A tryptophan, the bulkiest of the amino acids, sits in a loop of the target, right after an arginine and a few steps from an isoleucine. The target is a metallopeptidase domain-containing protein from the fungal family Orbiliaceae, and the sequence here may be just one domain of it.

Target sequence: MSNPRATYLQKKSPTLLCGGNRAHSYRLRYARRQEQEVDDLRDGITSWFTDRPIRWKLYNTIQGFEMSTMETIITKALNKWSAVSNLTFEKAAEGADRDDIELKIEVAGPDVLDPEFPAQSDGSWIAANASWGPGIASRWVPVEKTVYSGYVKFNNTSTGPNNWNVNQIHNVFLHEVGHALGLGHTLTKDAIMARTMAGGGGNVDLDLKPEDIMRIQKYYNYQPTETRRARRKRYM

The binder is a 70-residue minibinder built around two helices.

Starting sequence: DEDQEEDIEDVKKFFKEQFDEFVEEVKKKNPDLTEEEFQEFVKEFAKQVKRNLKIMIEDVKETYEKLDKQ

Predicted starting complex, target first:
Amino acid sequence: MSNPRATYLQKKSPTLLCGGNRAHSYRLRYARRQEQEVDDLRDGITSWFTDRPIRWKLYNTIQGFEMSTMETIITKALNKWSAVSNLTFEKAAEGADRDDIELKIEVAGPDVLDPEFPAQSDGSWIAANASWGPGIASRWVPVEKTVYSGYVKFNNTSTGPNNWNVNQIHNVFLHEVGHALGLGHTLTKDAIMARTMAGGGGNVDLDLKPEDIMRIQKYYNYQPTETRRARRKRYM
Amino acid sequence: DEDQEEDIEDVKKFFKEQFDEFVEEVKKKNPDLTEEEFQEFVKEFAKQVKRNLKIMIEDVKETYEKLDKQ
């Protein structure tokens, strides 16, 4: 892996891995035709509501980054998913009850290891994980309101990336929130929802690829060529 | 194709298992739900799961179609 006699030249960033909840994954037999292992190709079974914003909150930050910087990055990534779907997001009001926050964003570490983020022997890092579509809120209210919750958790422990930059944070979050919205991995290697992120998550904020856009639109039954406003205008 | 059919059956089994687990967790975490509220949830959740299952089955079929063209 690394050369112990390496000079001051910085090693290339290792491949970033998604740590997702693999206990619910299964393998498809079509991978045997390609002689490749394929897992996590599956979308989740749950979907978010689309008639009101999903409230989110960042609870702590990656060492070296202000909360407000992280919140700007998170907002940018969420806007990319909103731009191609009927999903909307808003930052939770200050003082909101934890049980009323749908999307909870947290950071593991730096001082305490997290068993969800084991060290990788091949020099890669598990950068983050997320819920797989919405889970259960701790309290039932009207169906359209708070049955569901989800999370994204970054790995800022010693087993994860040790020199995060804003582009990596953005790109890792863009991927992980795709899981939190219900999407699984894809075989399309350049898609955001690909299992791995070469180059340590990049040096530029990535965009959703056609595969990602098609999958979120199919998952949420979104038809971008006709909107409620366009429909109303036609009847006027 | 037998592999495609087996994958579709595995997807159906996965969705059934996840549906049952999710419904059980809702009941456990929300002890104050009335039976009517719980059955309304189950009905709406089943609709969502059925729709997502259809999408997943279509994705499996499309994947096999792509592989067969290679």

Nothing here is measured at the bench: every structure and every effect on binding is a computed prediction. Each design applies one or more edits to the current lead, the best binder so far, which at first is the starting sequence.

## Design 1: E6Y, R51V and M56I

E6Y puts an aromatic ring on the binder's first helix, while R51V and M56I put branched hydrophobic side chains on the second. The starting binder has no reliable placement on the target, so the old residues have no contacts to describe.

Once these edits are made, the binder is predicted to grip the target more loosely than the current lead does. It still has no settled position, so contacts cannot explain the drop. The starting sequence stays.

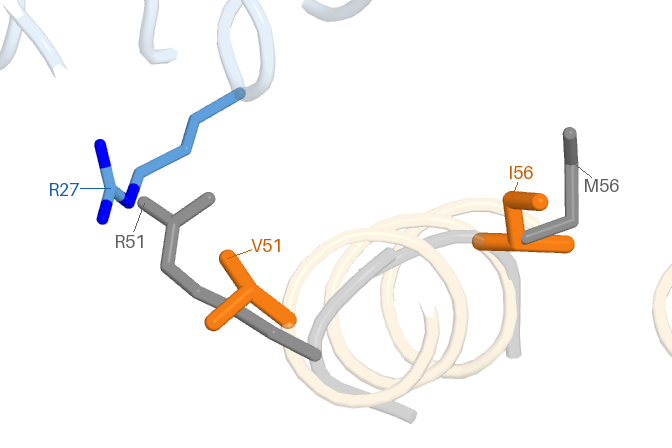
R51V and M56I near target R27, with the old binder overlaid on the new pose, old side chains in gray, new ones in orange and target residues in blue. Throughout, dashed lines are the polar contacts of just the one model drawn; the text follows the consensus of the predictions, so the two can differ.

## Design 2: F15R

This edit trades a phenylalanine on the first helix, with no assignable target partner, for a positively charged arginine.

My guess from the modelling is that F15R weakens binding. The variant cannot be placed with confidence either. Losing a hydrophobic ring might hurt the fold or a potential interface, but no contacts settle the question. F15 is retained.

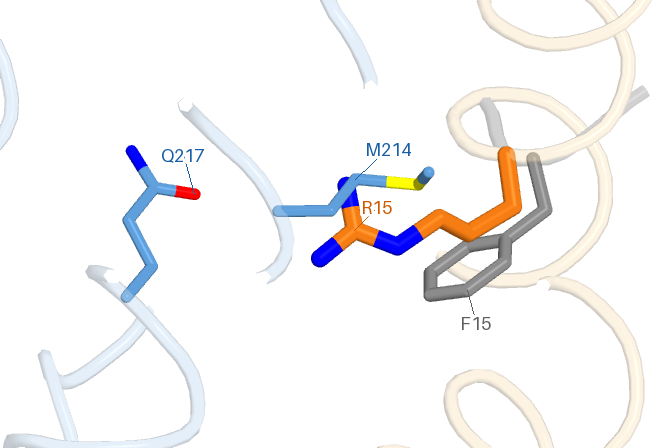
F15R with target M214 and Q217, the old binder overlaid on the new pose.

## Design 3: N30F

Binder N30 is a small polar residue in the loop between the helices, again without defined contacts. The edit makes it large and aromatic.

One would expect the N30F variant to bind the target far more tightly than the current lead. The binder now takes up a definite position, with F30 resting against target I136, S138, R139, W140 and V147. The ring probably covers nonpolar surface on these loops that asparagine cannot, giving the binder an anchor. N30F is carried forward.

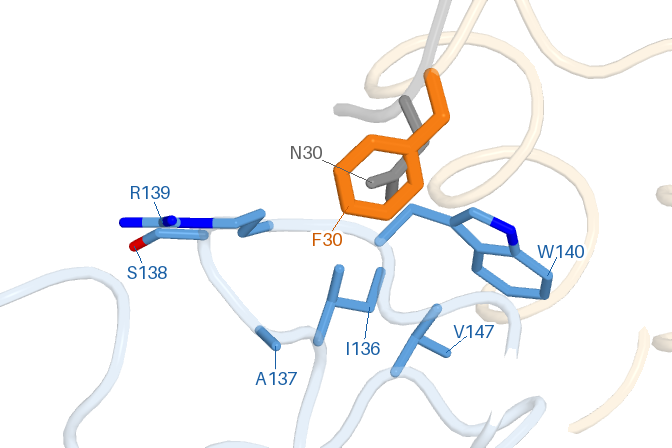
N30F beside target I136, A137, S138, R139, W140 and V147.

## Design 4: E21W, K29Y and D59Y

Three charged binder residues become aromatic. On the first helix, E21 has no lasting target contact, while K29 lies against target I136 and S138 and hydrogen bonds to the backbone of A137. On the second, D59 forms a salt bridge with target K218.

This variant is likely, by prediction, to bind far less avidly than the current lead, and it loses its defined position. Giving up the lysine's hydrogen bond or the salt bridge could be responsible, as could the added bulk. None of the edits is kept.

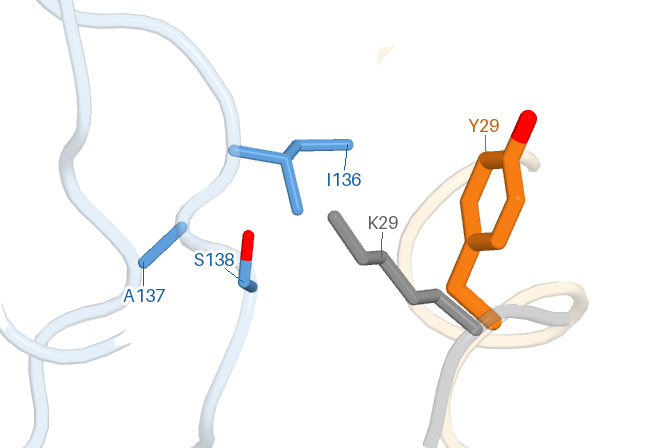
K29Y overlaid on the earlier pose, near target I136, A137 and S138.

## Design 5: D1N

The binder's first residue, D1, forms a salt bridge with target R33. Asparagine keeps its shape but removes the side-chain charge.

In the D1N variant, the modelled interaction with the target is strengthened. N1 has no persistent partner. Elsewhere, binder M56 gains contact with target Y26, and binder F14 leaves target W132. These small changes do not readily explain the gain, but they show that a modelled salt bridge can be dispensable. D1N joins N30F in the current lead.

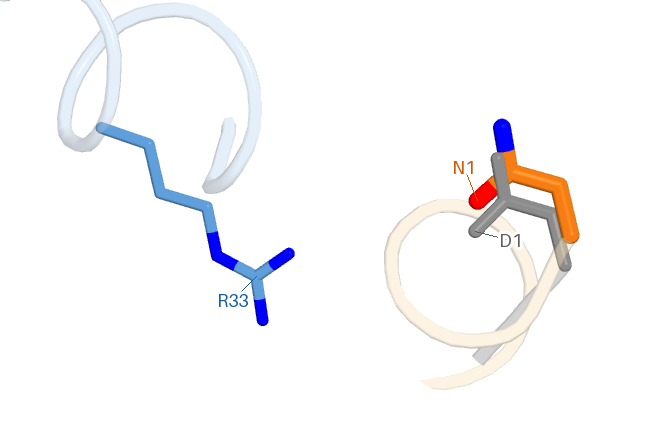
D1N and target R33.

## Design 6: Y64F

Late in the second helix, binder Y64 leans on target L28 and Y30 and hydrogen bonds to the backbone of Y30. The edit removes only its hydroxyl group.

Once Y64F is made, the binder is expected to hold the target far more loosely than the current lead does. No trustworthy placement remains. Since the ring is still there, the hydroxyl and its hydrogen bond are probably what matter. Y64 stays.

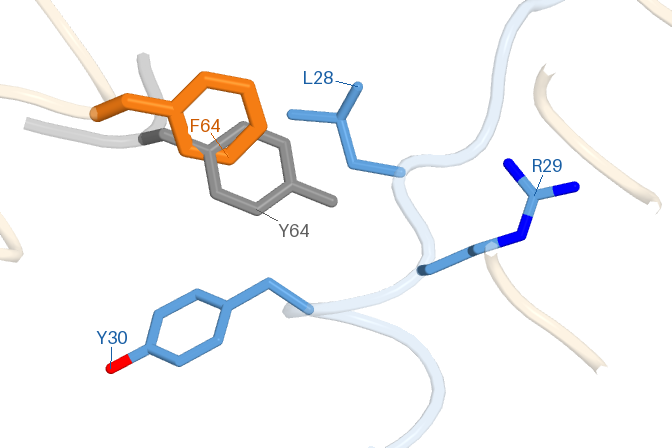
Y64F overlaid on the earlier pose, with target L28, R29 and Y30.

## Design 7: F22V

Binder F22, on the first helix, nestles against target T46, G135, I136 and Y148. Valine is also hydrophobic, but much shorter.

My reading of the prediction is that F22V weakens binding severely. The binder no longer settles in a clear position. Valine probably cannot span the two stretches of target loop that the ring touches, and it is less comfortable in a helix. The edit is dropped.

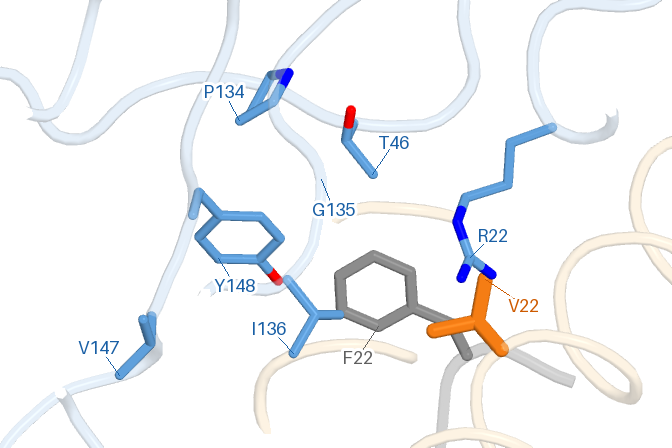
F22V among target residues including T46, G135, I136 and Y148.

## Design 8: F14D, F30N and Q48N

On the first helix, binder F14 touches target H24, Y26 and I45. The binder's loop residue F30 covers target I136, A137, R139, W140 and V147. On the second helix, Q48 lies against target T46 and S47, hydrogen bonding to the serine's side chain and backbone.

One would expect this variant to bind far more weakly than the current lead. It has no dependable pose. Undoing N30F is a natural suspect, though the three effects cannot be separated. The current lead is unchanged.

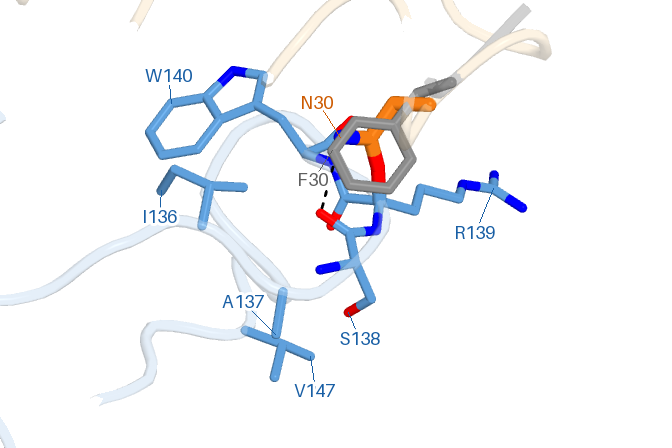
F30N beside target I136, A137, S138, R139, W140 and V147.

## Design 9: F22L, F30N and T63K

Binder F22 sits against target T46, G135, I136 and Y148, and binder F30 against the patch around target W140. T63, on the binder's second helix, touches target L28 and L41.

The variant is predicted to bind much less avidly than the current lead. It docks in a shifted position, with L22 on target I45, N30 on target S138 and K63 on target Y30. Binder D3, D7 and F14 pick up contacts, but V26 leaves target V147, and K29 leaves target I136 and A137. Removing both rings plausibly loosens the hold on these loops, although the new lysine may contribute too. All three edits are discarded.

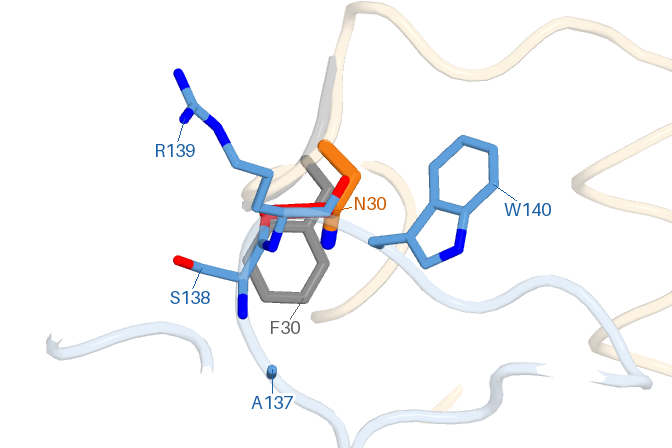
F30N with target A137, S138, R139 and W140, the old binder overlaid on the new pose.

## Design 10: M56D

Binder M56 reaches from the second helix to target Y26 and R42. The edit replaces its long, flexible side chain with a short acid.

In the M56D variant, the computed interaction is greatly weakened, and the binder's placement becomes uncertain. An acid near an arginine may look attractive, but aspartate probably lacks the reach and nonpolar surface to fill this space, and burying its charge would be costly. M56 remains.

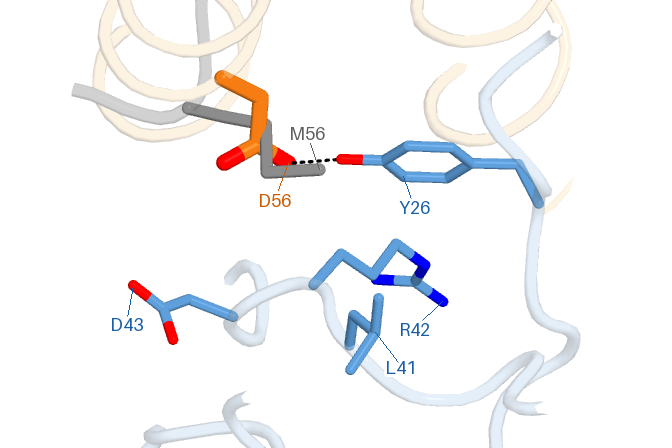
M56D with target Y26, L41, R42 and D43.

## Design 11: F41Y

Early in the second helix, binder F41 rests on target V147. Tyrosine adds a hydroxyl to the tip of its ring.

Once F41Y is made, the predicted grip is far looser than the current lead's. There is no reliable pose to show why. One possibility is that the hydroxyl lands in a snug, nonpolar spot without a hydrogen-bonding partner. F41 is kept.

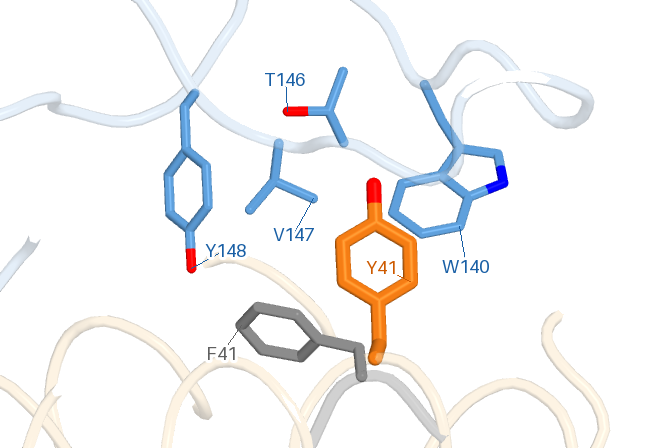
F41Y overlaid on the earlier pose, near target W140, T146, V147 and Y148.

## Design 12: E6Q, F41R and Y64F

Binder E6 lies along target R29, forming a salt bridge and a hydrogen bond from its own backbone. Binder F41 touches target V147, and binder Y64 meets target L28 and Y30.

My guess, following the prediction, is that these edits weaken binding sharply. The variant finds no convincing position. Y64F is already very damaging alone, so this says little about E6Q or F41R individually. The current lead stands.

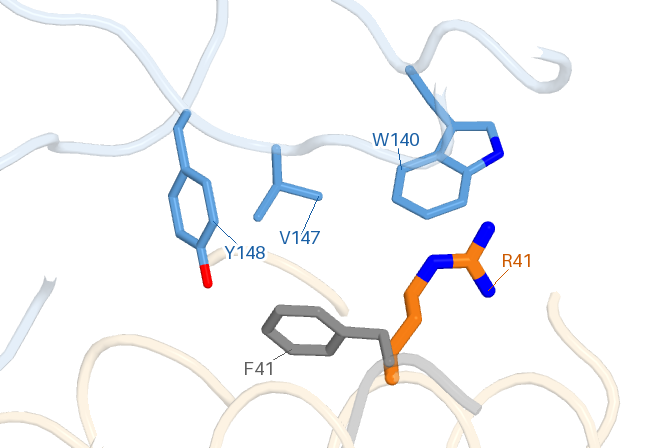
F41R overlaid on the earlier pose, near target W140, V147 and Y148.

## Design 13: D7Y

On the first helix, binder D7 touches target L28 and R29, pairing with the arginine's charge and hydrogen bonding to its backbone. Tyrosine is bulky and neutral.

One would expect the D7Y variant to bind more weakly than the current lead. Y7 keeps only the contact with target L28. Nearby, binder D3 and D10 lose their salt bridges to target R33 and R29 respectively, and binder E6 loses its backbone hydrogen bond to target R29. New contacts from F14 to target R42 and from M56 to target D43 apparently do not compensate. D7 seems to organize a polar network, and it stays.

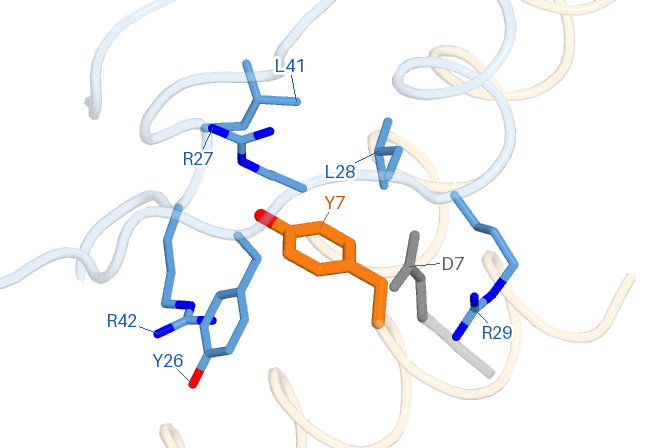
D7Y among target residues including Y26, L28 and R29.

## Design 14: Q48S

Binder Q48 lies against target T46 and S47 and hydrogen bonds to the latter. The edit keeps the position polar but shortens it.

The Q48S variant is likely, as modelled, to bind far less avidly than the current lead. S48 only grazes target S47, which suggests that glutamine's reach matters. Distant contacts go too: binder D3 with target R29, binder T63 with target L28, and the salt bridge from binder K66 to target E211. Q48 is retained.

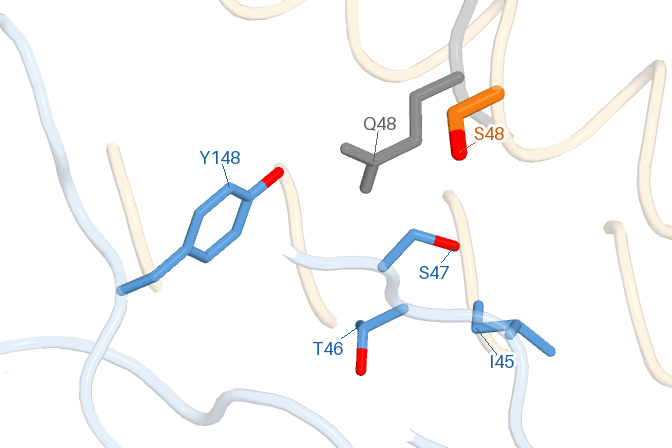
Q48S with target I45, T46, S47 and Y148.

## Design 15: D3E

At the start of the first helix, binder D3 touches target R29 and forms a salt bridge with target R33. Glutamate keeps the charge and adds one methylene.

In the D3E variant, the predicted interaction is much weaker, with no secure placement. The size of the effect is unexplained, though aspartate's length may better suit the arginines or the start of a helix. The edit is not kept.

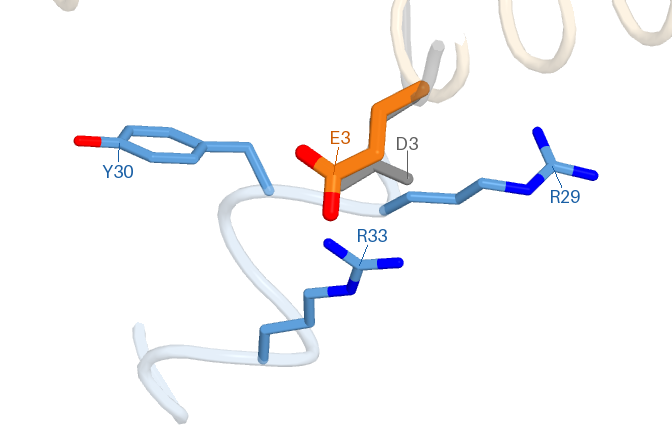
D3E overlaid on the earlier pose, with target R29, Y30 and R33.

## Design 16: F14D, F45L and D59N

Binder F14 touches target H24, Y26 and I45. On the second helix, F45 rests on target T46, and D59 pairs with target K218.

Once these edits are made, the binder is predicted to grip the target more tightly than the current lead does. D14 forms a salt bridge with target R42, L45 just brushes target T46, and N59 hydrogen bonds to target D43 and K218. Binder F41 gains contact with target W140, and M56 with target D43. Meanwhile, binder V26 and F30 leave target V147, and Q48 leaves target T46.

Better charge matching is a plausible reason: an acid now faces target R42, and a neutral amide replaces an acid near target D43. No single edit can take the credit, but F14D, also part of design 8, is evidently acceptable in this company. All three are carried forward.

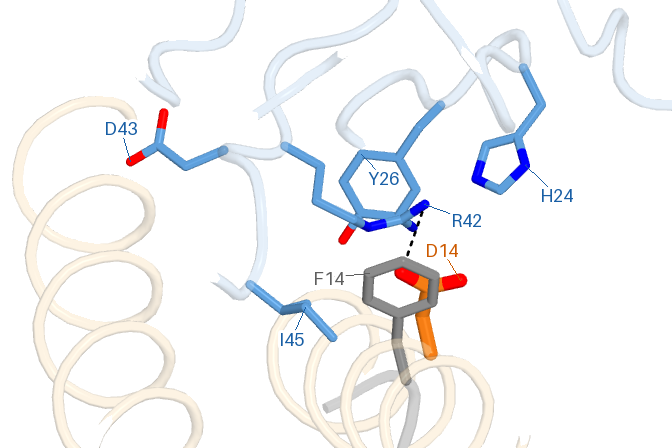
F14D with target H24, Y26, R42, D43 and I45.

## Design 17: E6V, V26F and N52S

On the first helix, binder E6 pairs with target R29, and V26 touches target I136. On the second, N52 sits against target I45 and Y219, hydrogen bonding to the I45 backbone and to target S47 and Y219.

My guess from the computed result is that these edits weaken binding greatly. The binder's position is no longer well defined. The lost salt bridge, crowding at target I136 and serine's shorter reach are all possible causes. None of the edits is adopted.

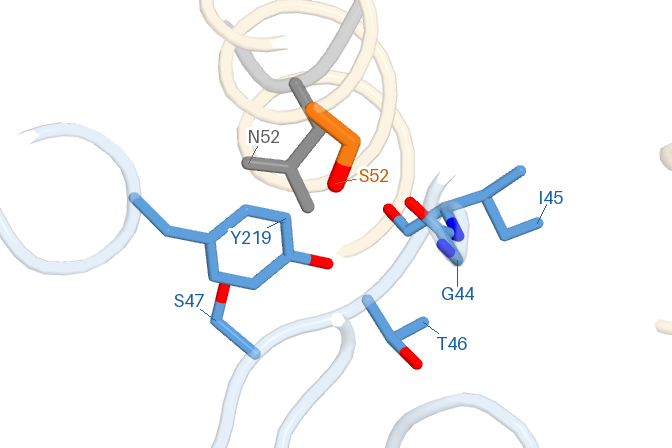
N52S overlaid on the earlier pose, with target G44, I45, T46, S47 and Y219.

## What this target wants

The best design overall is design 16, which carries D1N, F14D, N30F, F45L and D59N. It is predicted to bind far better than the starting sequence, with a confidently modelled interface.

Final sequence: NEDQEEDIEDVKKDFKEQFDEFVEEVKKKFPDLTEEEFQEFVKELAKQVKRNLKIMIENVKETYEKLDKQ

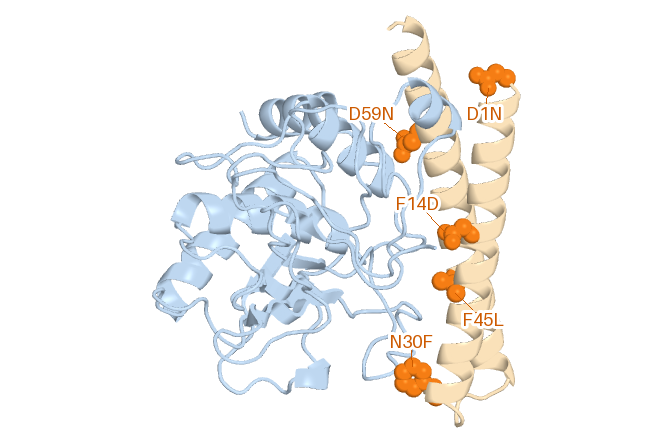
The whole final complex, with the target in pale blue, the binder in pale orange and side chains that differ from the start as orange spheres.

The predictions favor phenylalanines against the target loops bearing I136, W140 and V147. Binder F30 gives the one large gain, and F22 and F41 tolerate none of the replacements tried. Facing target R29 and R33, they favor an acidic stretch of binder D3, E6, D7 and D10, with the clearest evidence for aspartate at positions 3 and 7. Position 1 does better as a neutral asparagine.

Along the second helix, they favor glutamine at 48 to reach target S47, methionine over a short acid at 56, and tyrosine at 64 to bond with the backbone of target Y30. Binder N52 is well connected but is never edited alone. An acid at 14 and an amide at 59 appear to suit target R42, D43 and K218, though their support comes only as a package with F45L.

The changes to avoid, by these predictions, are shrinking the anchoring rings, shortening side chains that reach for the target's backbone, and assuming that a conservative edit is safe. Here, a single hydroxyl or methylene is enough to unsettle the modelled interface.